Mutating a nanobody against a ChsH2 OB-fold protein

The starting design was a 126-residue nanobody set against a ChsH2 C-terminal OB-fold domain-containing protein from Bacillales. All structures and binding outcomes here came from computation, with nothing measured in the laboratory.

Target sequence: MKVYQCAHCEYASVSSKYRCPSCGTGSLQEQEVSSKGSVYSYTDIHIAPAEFAHLAPYTVVLVQLDEAKVKVTVRMNSEVSIGDAVDLDHVENGAYVYTK

Starting nanobody: QVQLVESGGGLVQAGGSLRLSCAASGNLSSFKFAGWYRQTPGSQRELVATIASYGGYYAGNTNYVDSVKGRFTISGDNAKNTVYLQMSSLKPEDTAVYYCNLVSVNLGDLSNEDYWGQGTQVTVSS

Structure prediction before any mutation:
């Protein structure tokens, strides 16, 4: 999984940015990291946007990656608790799908 | 561009109460994770409470660190783009700078943006 880490501070993002939005001075450097992480927060979606209404219900999970200080937003189809160890299962229609 | 402004901090005696507010401005997606964090000098920011937006509406998916359960309540008002932390039965160990955090999520591609406020000081005297 590609992440972009600030050379000056601890900021990281899954999106490339011209300048670090946290410190304002560092450039972001591309790095390949493990997709493994832990559940940081989650919510269940019962009513999704029209394009994705057929997928409801599902869980949107904010995953803190183990190897970078970045949170990735993923979909999970199983019950989750904060702190659960999780990893990438597959990509579906451009969305990361994670599993325990 | 999203800006978060915390307010409601201050000095309070032990056993007292404060209500923190976090007002968000700018263009936000309807789907958000919000949280309150706190930090003492020399320590990392500690998660205090989280609440998730659901259908553009802050609702019942709340989580708390054990040390504040039963004393703190996180809530939101979608019409005002504001998240609250009601703090009751305050203790000296609750003294910290409290930061609002907001993760705005695009439900289409699940991309997100992470925003932080500048913090508000809470001081609990014995």
């Amino acid at each position: 999984m590609k992440v972009y880490q600030c050379a000056h501070c601890e900021y990281a993002s899954v999106s490339s940015k011209y300048r670090c939005p946290s410190c304002g001075t560092g450039s972001l450097q591309e790095q390949e990291v493990s997709s493994k992480g832990s559940v940081y927060s989650y919510t269940d979606i019962h009513i999704a946007p029209a394009e994705f209404a057929h997928l409801a219900p599902y869980t949107v999970v904010l995953v803190q990656l183990d190897e970078a200080k970045v949170k990735v937003t993923v979909r999970m189809n199983s019950e989750v608790s904060i702190g659960d160890a999780v990893d990438l299962d597959h990509v579906e229609n451009g969305a990361y799908v994670y599993t325990k | 561009q999203v800006q978060l402004v915390e307010s409601g901090g201050g000095l309070v005696q032990a056993g007292g109460s404060l209500r923190l507010s976090c007002a968000a401005s700018g263009n936000l997606s309807s789907f958000k994770f919000a949280g309150w964090y706190r930090q003492t000098p020399g320590s990392q920011r500690e998660l205090v409470a989280t609440i998730a937006s659901y259908g553009g509406y802050y609702a019942g998916n709340t989580n708390y660190v054990d040390s504040v359960k039963g004393r703190f309540t996180i809530s939101g008002d979608n019409a005002k783009n504001t998240v609250y932390l009601q703090m009751s039965s305050l203790k000296p160990e609750d003294t910290a700078v409290y930061y609002c955090n907001l993760v705005s999520v695009n439900l289409g591609d699940l991309s997100n943006e992470d925003y932080w406020g500048q913090g508000t000081q809470v001081t609990v005297s014995s």

Residues are numbered sequentially along each chain, not by an antibody scheme. The nanobody's CDR1 laid F31 and F33 across target strand residues, including T43, V60 and L62, while Y54 in CDR2 rested on target I45. Framework Y37 and N61 hydrogen-bonded to target Y40 and T43. In CDR3, N112 hydrogen-bonded to target T73 and the backbone of K71, and E113 and D114 formed salt bridges with target K17 and K71, respectively. Every mutation below was in the nanobody, and each variant was built on and compared with the incumbent, the best design up to that point.

1. Once V105N and D114Y were introduced, the predicted interaction weakened. In CDR3, V105 had packed against target T73 and D114 had paired with target K71. The variant could not be placed reliably on the target. Losing either the nonpolar contact or the negative charge could have been responsible.

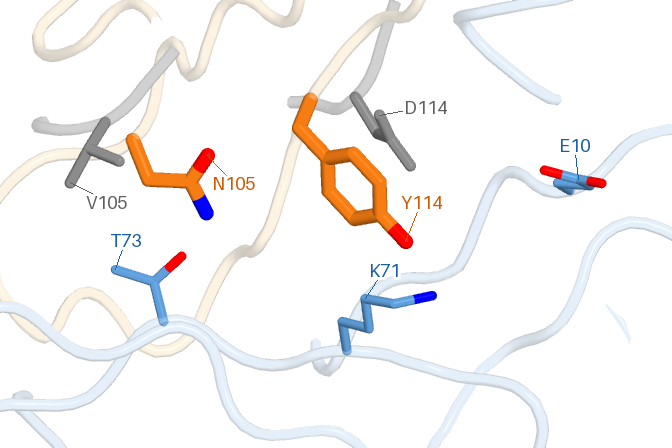
V105N and D114Y are shown near target E10, K71 and T73, with old side chains in gray, new ones in orange and target residues in blue. Throughout, dashed lines are the polar contacts of just the one model drawn; the discussion ignores those that don't recur across predictions.

2. With L110R and S111T included, the nanobody was predicted to outbind the incumbent. L110 had lain against target T73, V74 and A95, whereas R110 packed on target Y96 and hydrogen-bonded to the backbone of G94. Arginine's long chain and polar tip can serve both purposes. T111 only grazed target V14, S15 and T73, so the arginine seemed the likelier contributor, although it was not tested alone. Both mutations were kept.

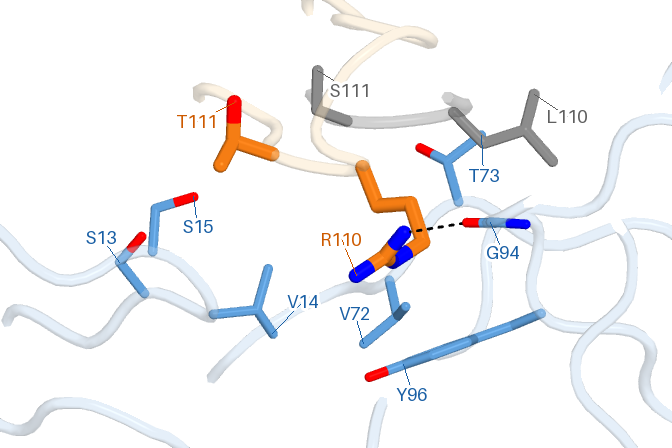
L110R and S111T are shown with target S13 to S15, T73, G94 and Y96.

3. The predicted effect of T50S, R110G and N112S on binding was strongly unfavorable, and no dependable pose emerged. T50 in CDR2 had only brushed target S41 and I82, but R110 had engaged target G94 and Y96, and N112 had bonded to target K71 and T73. Shortening both CDR3 side chains plausibly removed too much support.

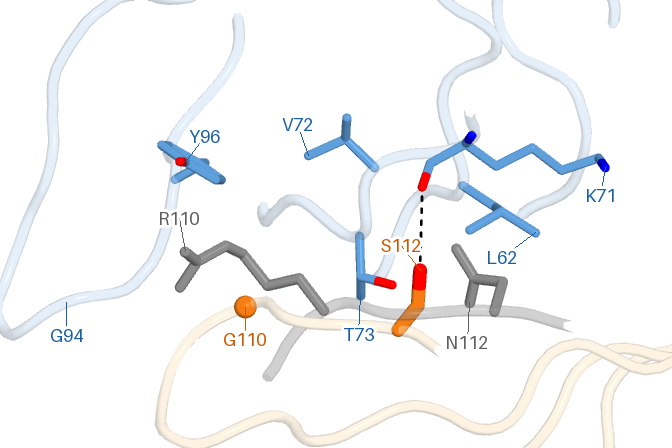
R110G and N112S are shown with target K71, T73, G94 and Y96.

4. After F33H and D114G were introduced, the modelled interaction weakened sharply. F33 had covered target S41, Y42, T43, V60 and L62, a partly hydrophobic patch that the more polar histidine might suit less well. Glycine also removed the charge facing target K71. With no trustworthy pose, the two effects could not be separated.

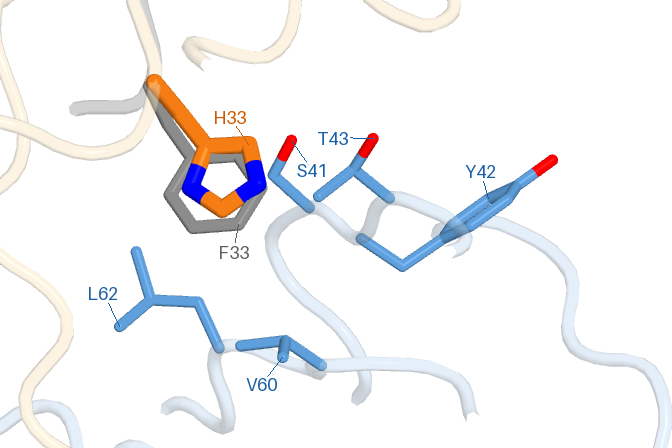
F33H is shown on the earlier design's pose, beside target S41, Y42, T43, V60 and L62.

5. Carrying G55F and N112T, the nanobody was expected to bind better than the incumbent. G55 in CDR2 had made no consistent contact, but F55 packed on target I45, A48, P49 and F52, a nonpolar surface well suited to an aromatic ring. T112 gave up the hydrogen bond to target T73, kept the one to the K71 backbone and added packing on K71. Nanobody E113 also gained a hydrogen bond to target Y11. Either mutation may have helped, and both were carried forward.

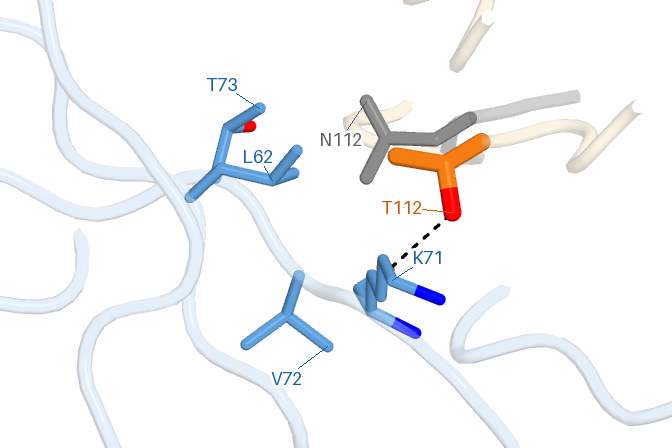
N112T is shown with target L62, K71, V72 and T73.

6. For D109W with T112Y, the computed effect on binding was heavily unfavorable. D109 had only skimmed target S15, while T112 had sat against target K71 and bonded to its backbone. Two large rings may have crowded this stretch of CDR3, but the pose was too uncertain to confirm that.

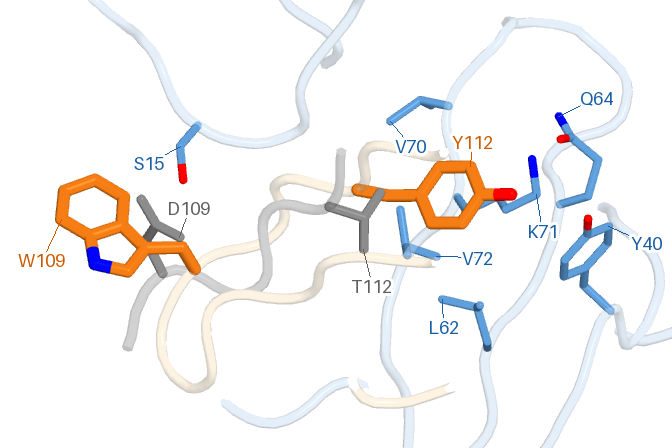
D109W and T112Y are shown on the earlier design's pose, near target S15, L62, V70 and K71.

7. Once T111S restored the original serine, the predicted interaction strengthened. T111 had packed on target S15, whereas S111 only lightly touched target S13, V14 and S15. Its neighbors gained hydrogen bonds, D109 to target S15 and R110 backbone to backbone with target T73, although L107 left target F52. Removing a methyl group may have let the loop settle more comfortably. This single mutation was retained.

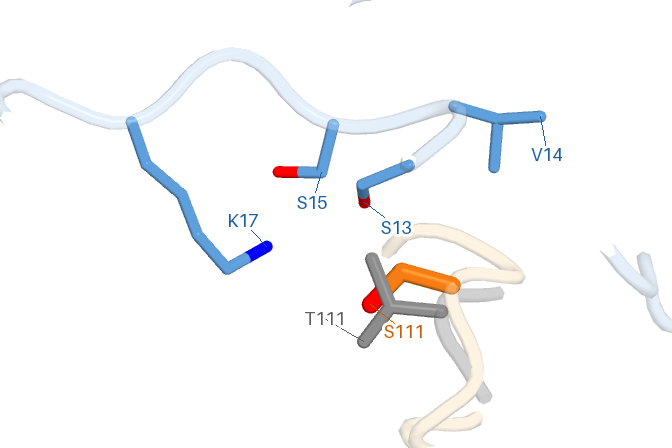
T111S is shown with target S13, V14, S15 and K17.

8. With Y54F and N106D included, the nanobody was predicted to underperform the incumbent. F54 kept tyrosine's contact with target I45 and added A48, while position 106 in CDR3 had no lasting contact before or after. Nearby, R110 lost its packing on target Y96 and its backbone bond to T73. The new charge might have disturbed CDR3 indirectly, but the contacts did not establish a cause.

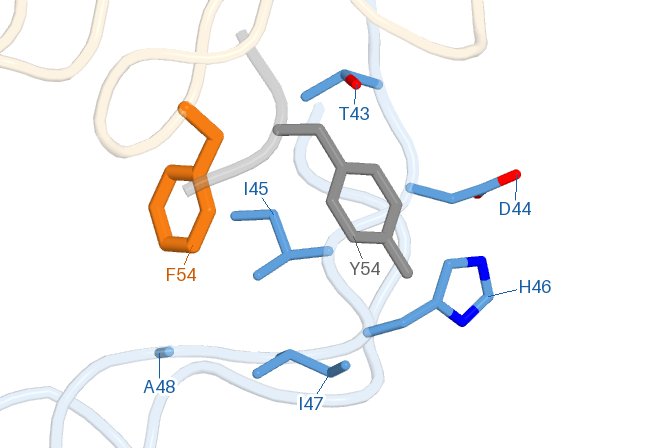
Y54F is shown with target T43 and the stretch from D44 to A48.

9. The predicted effect of K32F, Y54F and G108R was favorable. Where Y54 had packed only on target I45, F54 also reached A48, P49 and L55, a hydrophobic surface that plausibly suited a ring without a hydroxyl. Nanobody L107 regained target F52, while F55 lost target A48. Positions 32 in CDR1 and 108 in CDR3 made no persistent contact in either form. Since Y54F had also appeared in variant 8, its benefit, if any, depended on the accompanying mutations. All three entered the incumbent.

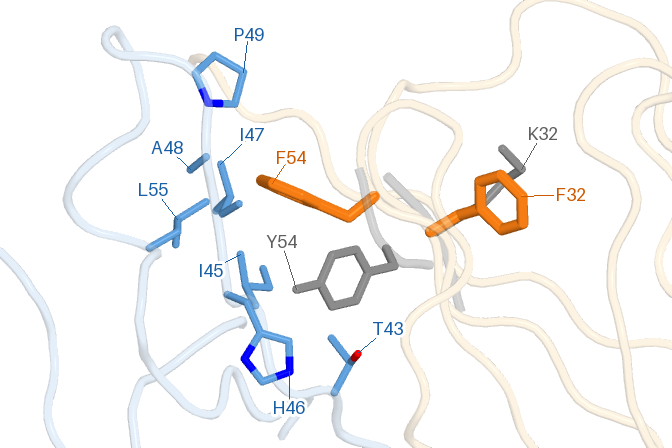
Y54F and K32F are shown with target I45, A48, P49 and L55.

10. When F33W, L107T and E113Y were introduced, the modelled interaction became much weaker. W33 touched the same target residues as F33, and T107 still met target F52, though with a smaller, more polar side chain. Y113 packed on target Y11, P21 and S22 but lacked glutamate's charge and its hydrogen bond to Y11. Nanobody F31 and F54 also lost target I45 and A48, respectively. No single change clearly accounted for so large a drop.

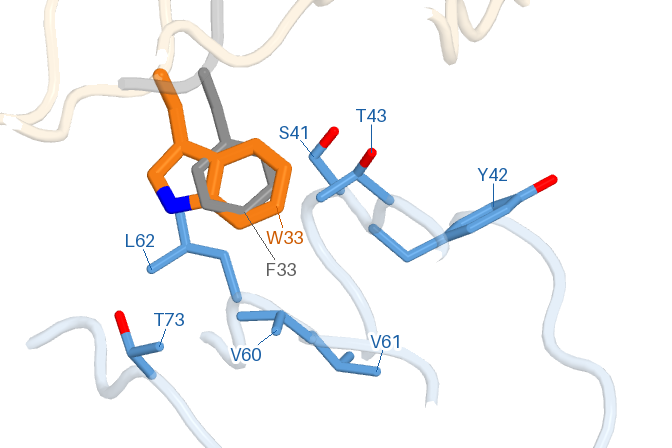
F33W is shown with target S41, Y42, T43, V60 and L62.

11. Bearing F33W and R110H, the nanobody was expected to bind less well than the incumbent. W33 added a hydrogen bond to target S41 and packing on V60 and T73. H110 kept arginine's contact with target Y96 and bonded to the backbones of G94 and T73. These richer contacts did not explain the outcome, a reminder that touching more of a target need not mean fitting it better.

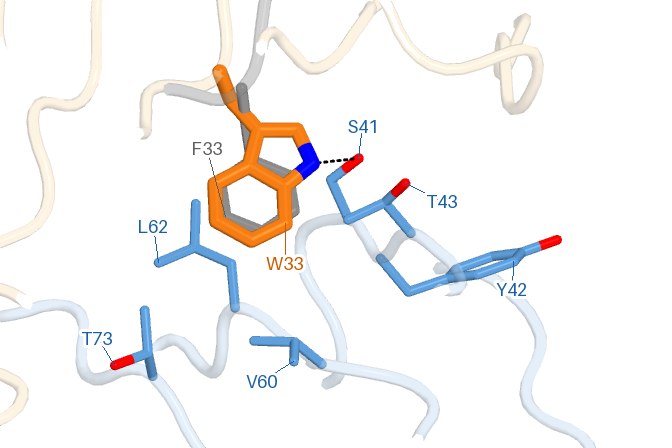
F33W is shown with target S41, T43, V60, L62 and T73.

12. The computed effect of S111R with D114A was strongly unfavorable, and the complex had no reliable arrangement. S111 had sat lightly against target S13 to S15 and K17, where arginine would bring bulk and a positive charge near a lysine. Alanine could not form the salt bridge with target K71. All three replacements of D114 had now accompanied an uncertain pose, suggesting that the bridge mattered, though each had come with another mutation.

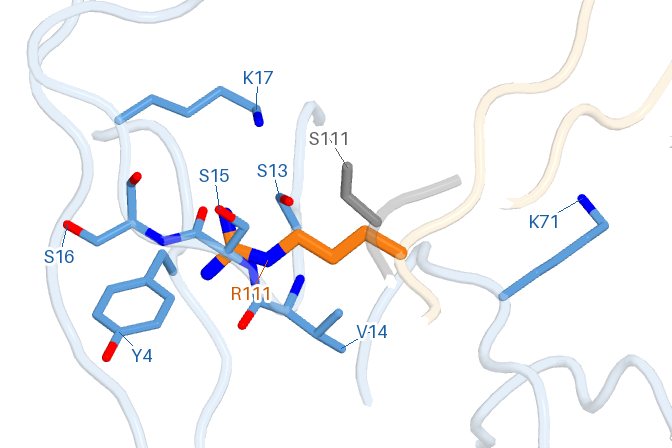
S111R is shown on the earlier design's pose, near target S13 to S15, K17 and K71.

13. Once F54V and F55W were introduced, the predicted interaction weakened. V54 held on to target I45 but lost A48, P49 and L55. W55 added target I45 and A48 to the P49 and F52 that phenylalanine had covered. The larger ring at 55 apparently did not make up for the shorter reach at 54, although it might have carried a cost of its own.

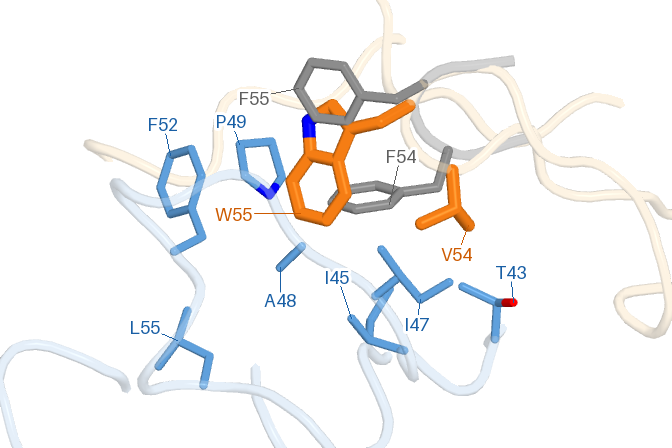
F54V and F55W are shown with target I45, A48, P49, F52 and L55.

14. With A59I and T112I included, the nanobody was predicted to fall far behind the incumbent. A59 in CDR2 had grazed target T43 and D44, and I59 made no regular contact. I112 still packed on target K71 but lost the hydrogen bond to its backbone, consistent with the removal of threonine's hydroxyl. Nanobody D109 and E113 also lost their bonds to target S15 and Y11, so a polar anchor at 112 may have helped position the whole loop.

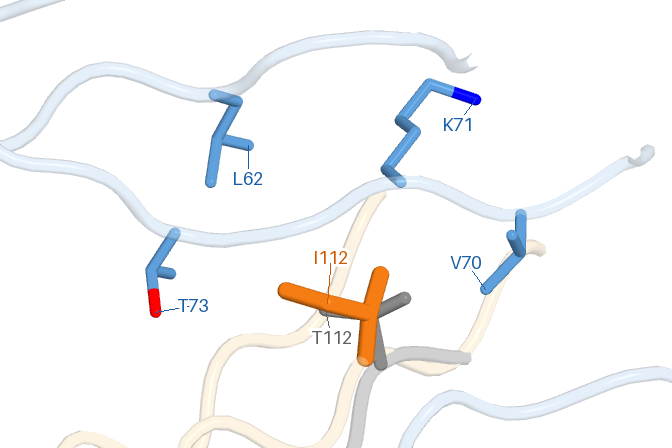
T112I is shown with target L62, V70, K71 and T73.

15. The predicted effect of F55L and A59T was roughly neutral. Leucine covered target P49 and F52 as phenylalanine had, suggesting that an aromatic ring was not essential there. T59 replaced a glancing contact with a hydrogen bond to target T43, and nanobody N61 gained bonds to target T43 and D44. Meanwhile, nanobody F31 lost target I45 and F54 lost target P49. Gains and losses may have cancelled, and the incumbent stayed.

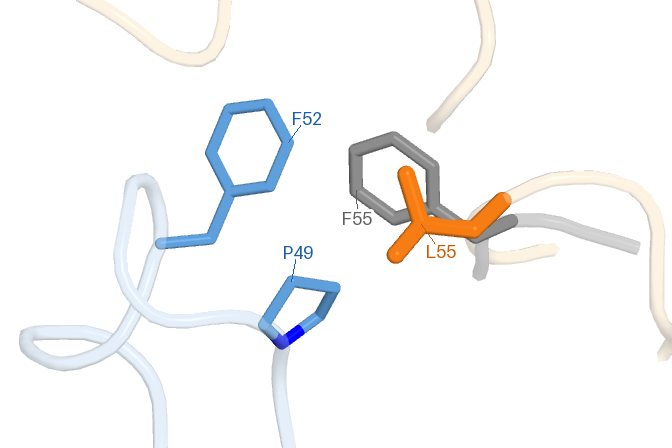
F55L is shown with target P49 and F52.

16. After F33P, T50I and S111D were introduced, the modelled interaction weakened greatly. The pose shifted, with P33 keeping target S41 and L62 and picking up Y40 but leaving Y42 and T43. I50 added target Y40 to its contact with I82. D111 turned a light touch into hydrogen bonds with target S13 and S15 and a salt bridge with K17. Those attractive additions may have been outweighed by the loss of the broad ring at 33.

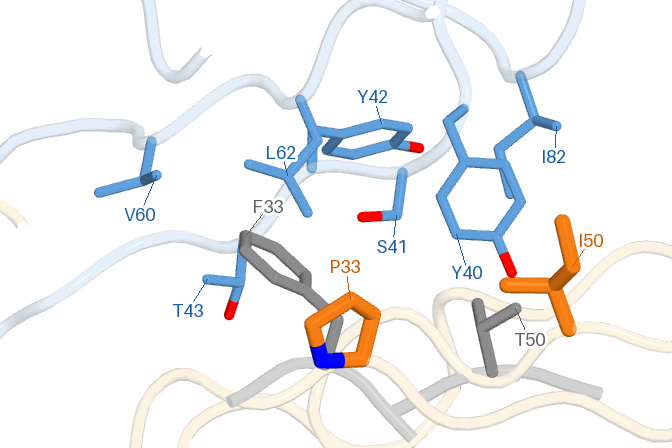
F33P and T50I are shown with target Y40 to T43, L62 and I82.

17. Carrying T50S and V103Y, the nanobody was expected to bind far less well than the incumbent. S50 traded packing on target I82 for a hydrogen bond to S41. In CDR3, Y103 kept valine's contacts with target L62 and K71 and hydrogen-bonded to Y40 and K71. However, nanobody N101 lost its bond to target Y40, and T112 lost its packing on target K71. The bulky tyrosine may have displaced these neighbors, though T50S could also have contributed.

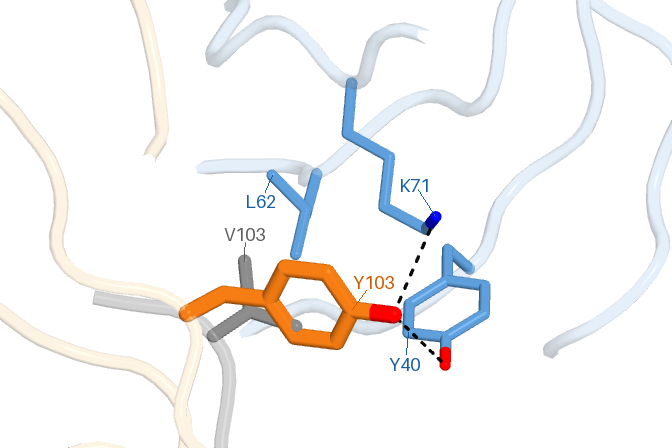
V103Y is shown with target Y40, L62 and K71.

The best design overall was variant 9, which had a confidently modelled interface and was predicted to bind far better than the start. It carried K32F, Y54F, G55F, G108R, L110R and N112T, with position 111 back at serine.

Final nanobody: QVQLVESGGGLVQAGGSLRLSCAASGNLSSFFFAGWYRQTPGSQRELVATIASFFGYYAGNTNYVDSVKGRFTISGDNAKNTVYLQMSSLKPEDTAVYYCNLVSVNLRDRSTEDYWGQGTQVTVSS

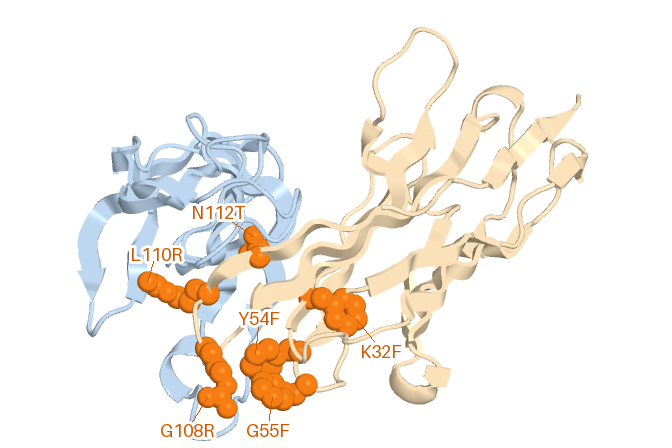
The final complex is shown with the target in pale blue, the nanobody in pale orange and the side chains that differ from the start as orange spheres.

Because most mutations came in groups, the lessons for individual positions remained inferences. The predictions favored hydrophobic cover on the target's strands and adjoining loop: nanobody F31 and F33 over the patch around target T43, V60 and L62, F54 across target I45, A48, P49 and L55, and phenylalanine or leucine at 55 against target P49 and F52. In CDR3, they favored a compact valine at 103, a small polar T112 at the backbone of target K71, and an acidic D114 at its charged tip. Around these, they favored R110 on target Y96, a small S111, D109 by target S15 and K17, and E113 bonded to target Y11. The changes to avoid, on the same predictions, were replacing F33 or D114, shrinking 54, stripping the side chain from 110, and putting bulk at 103, 111 or 112, even where the replacement offered new contacts.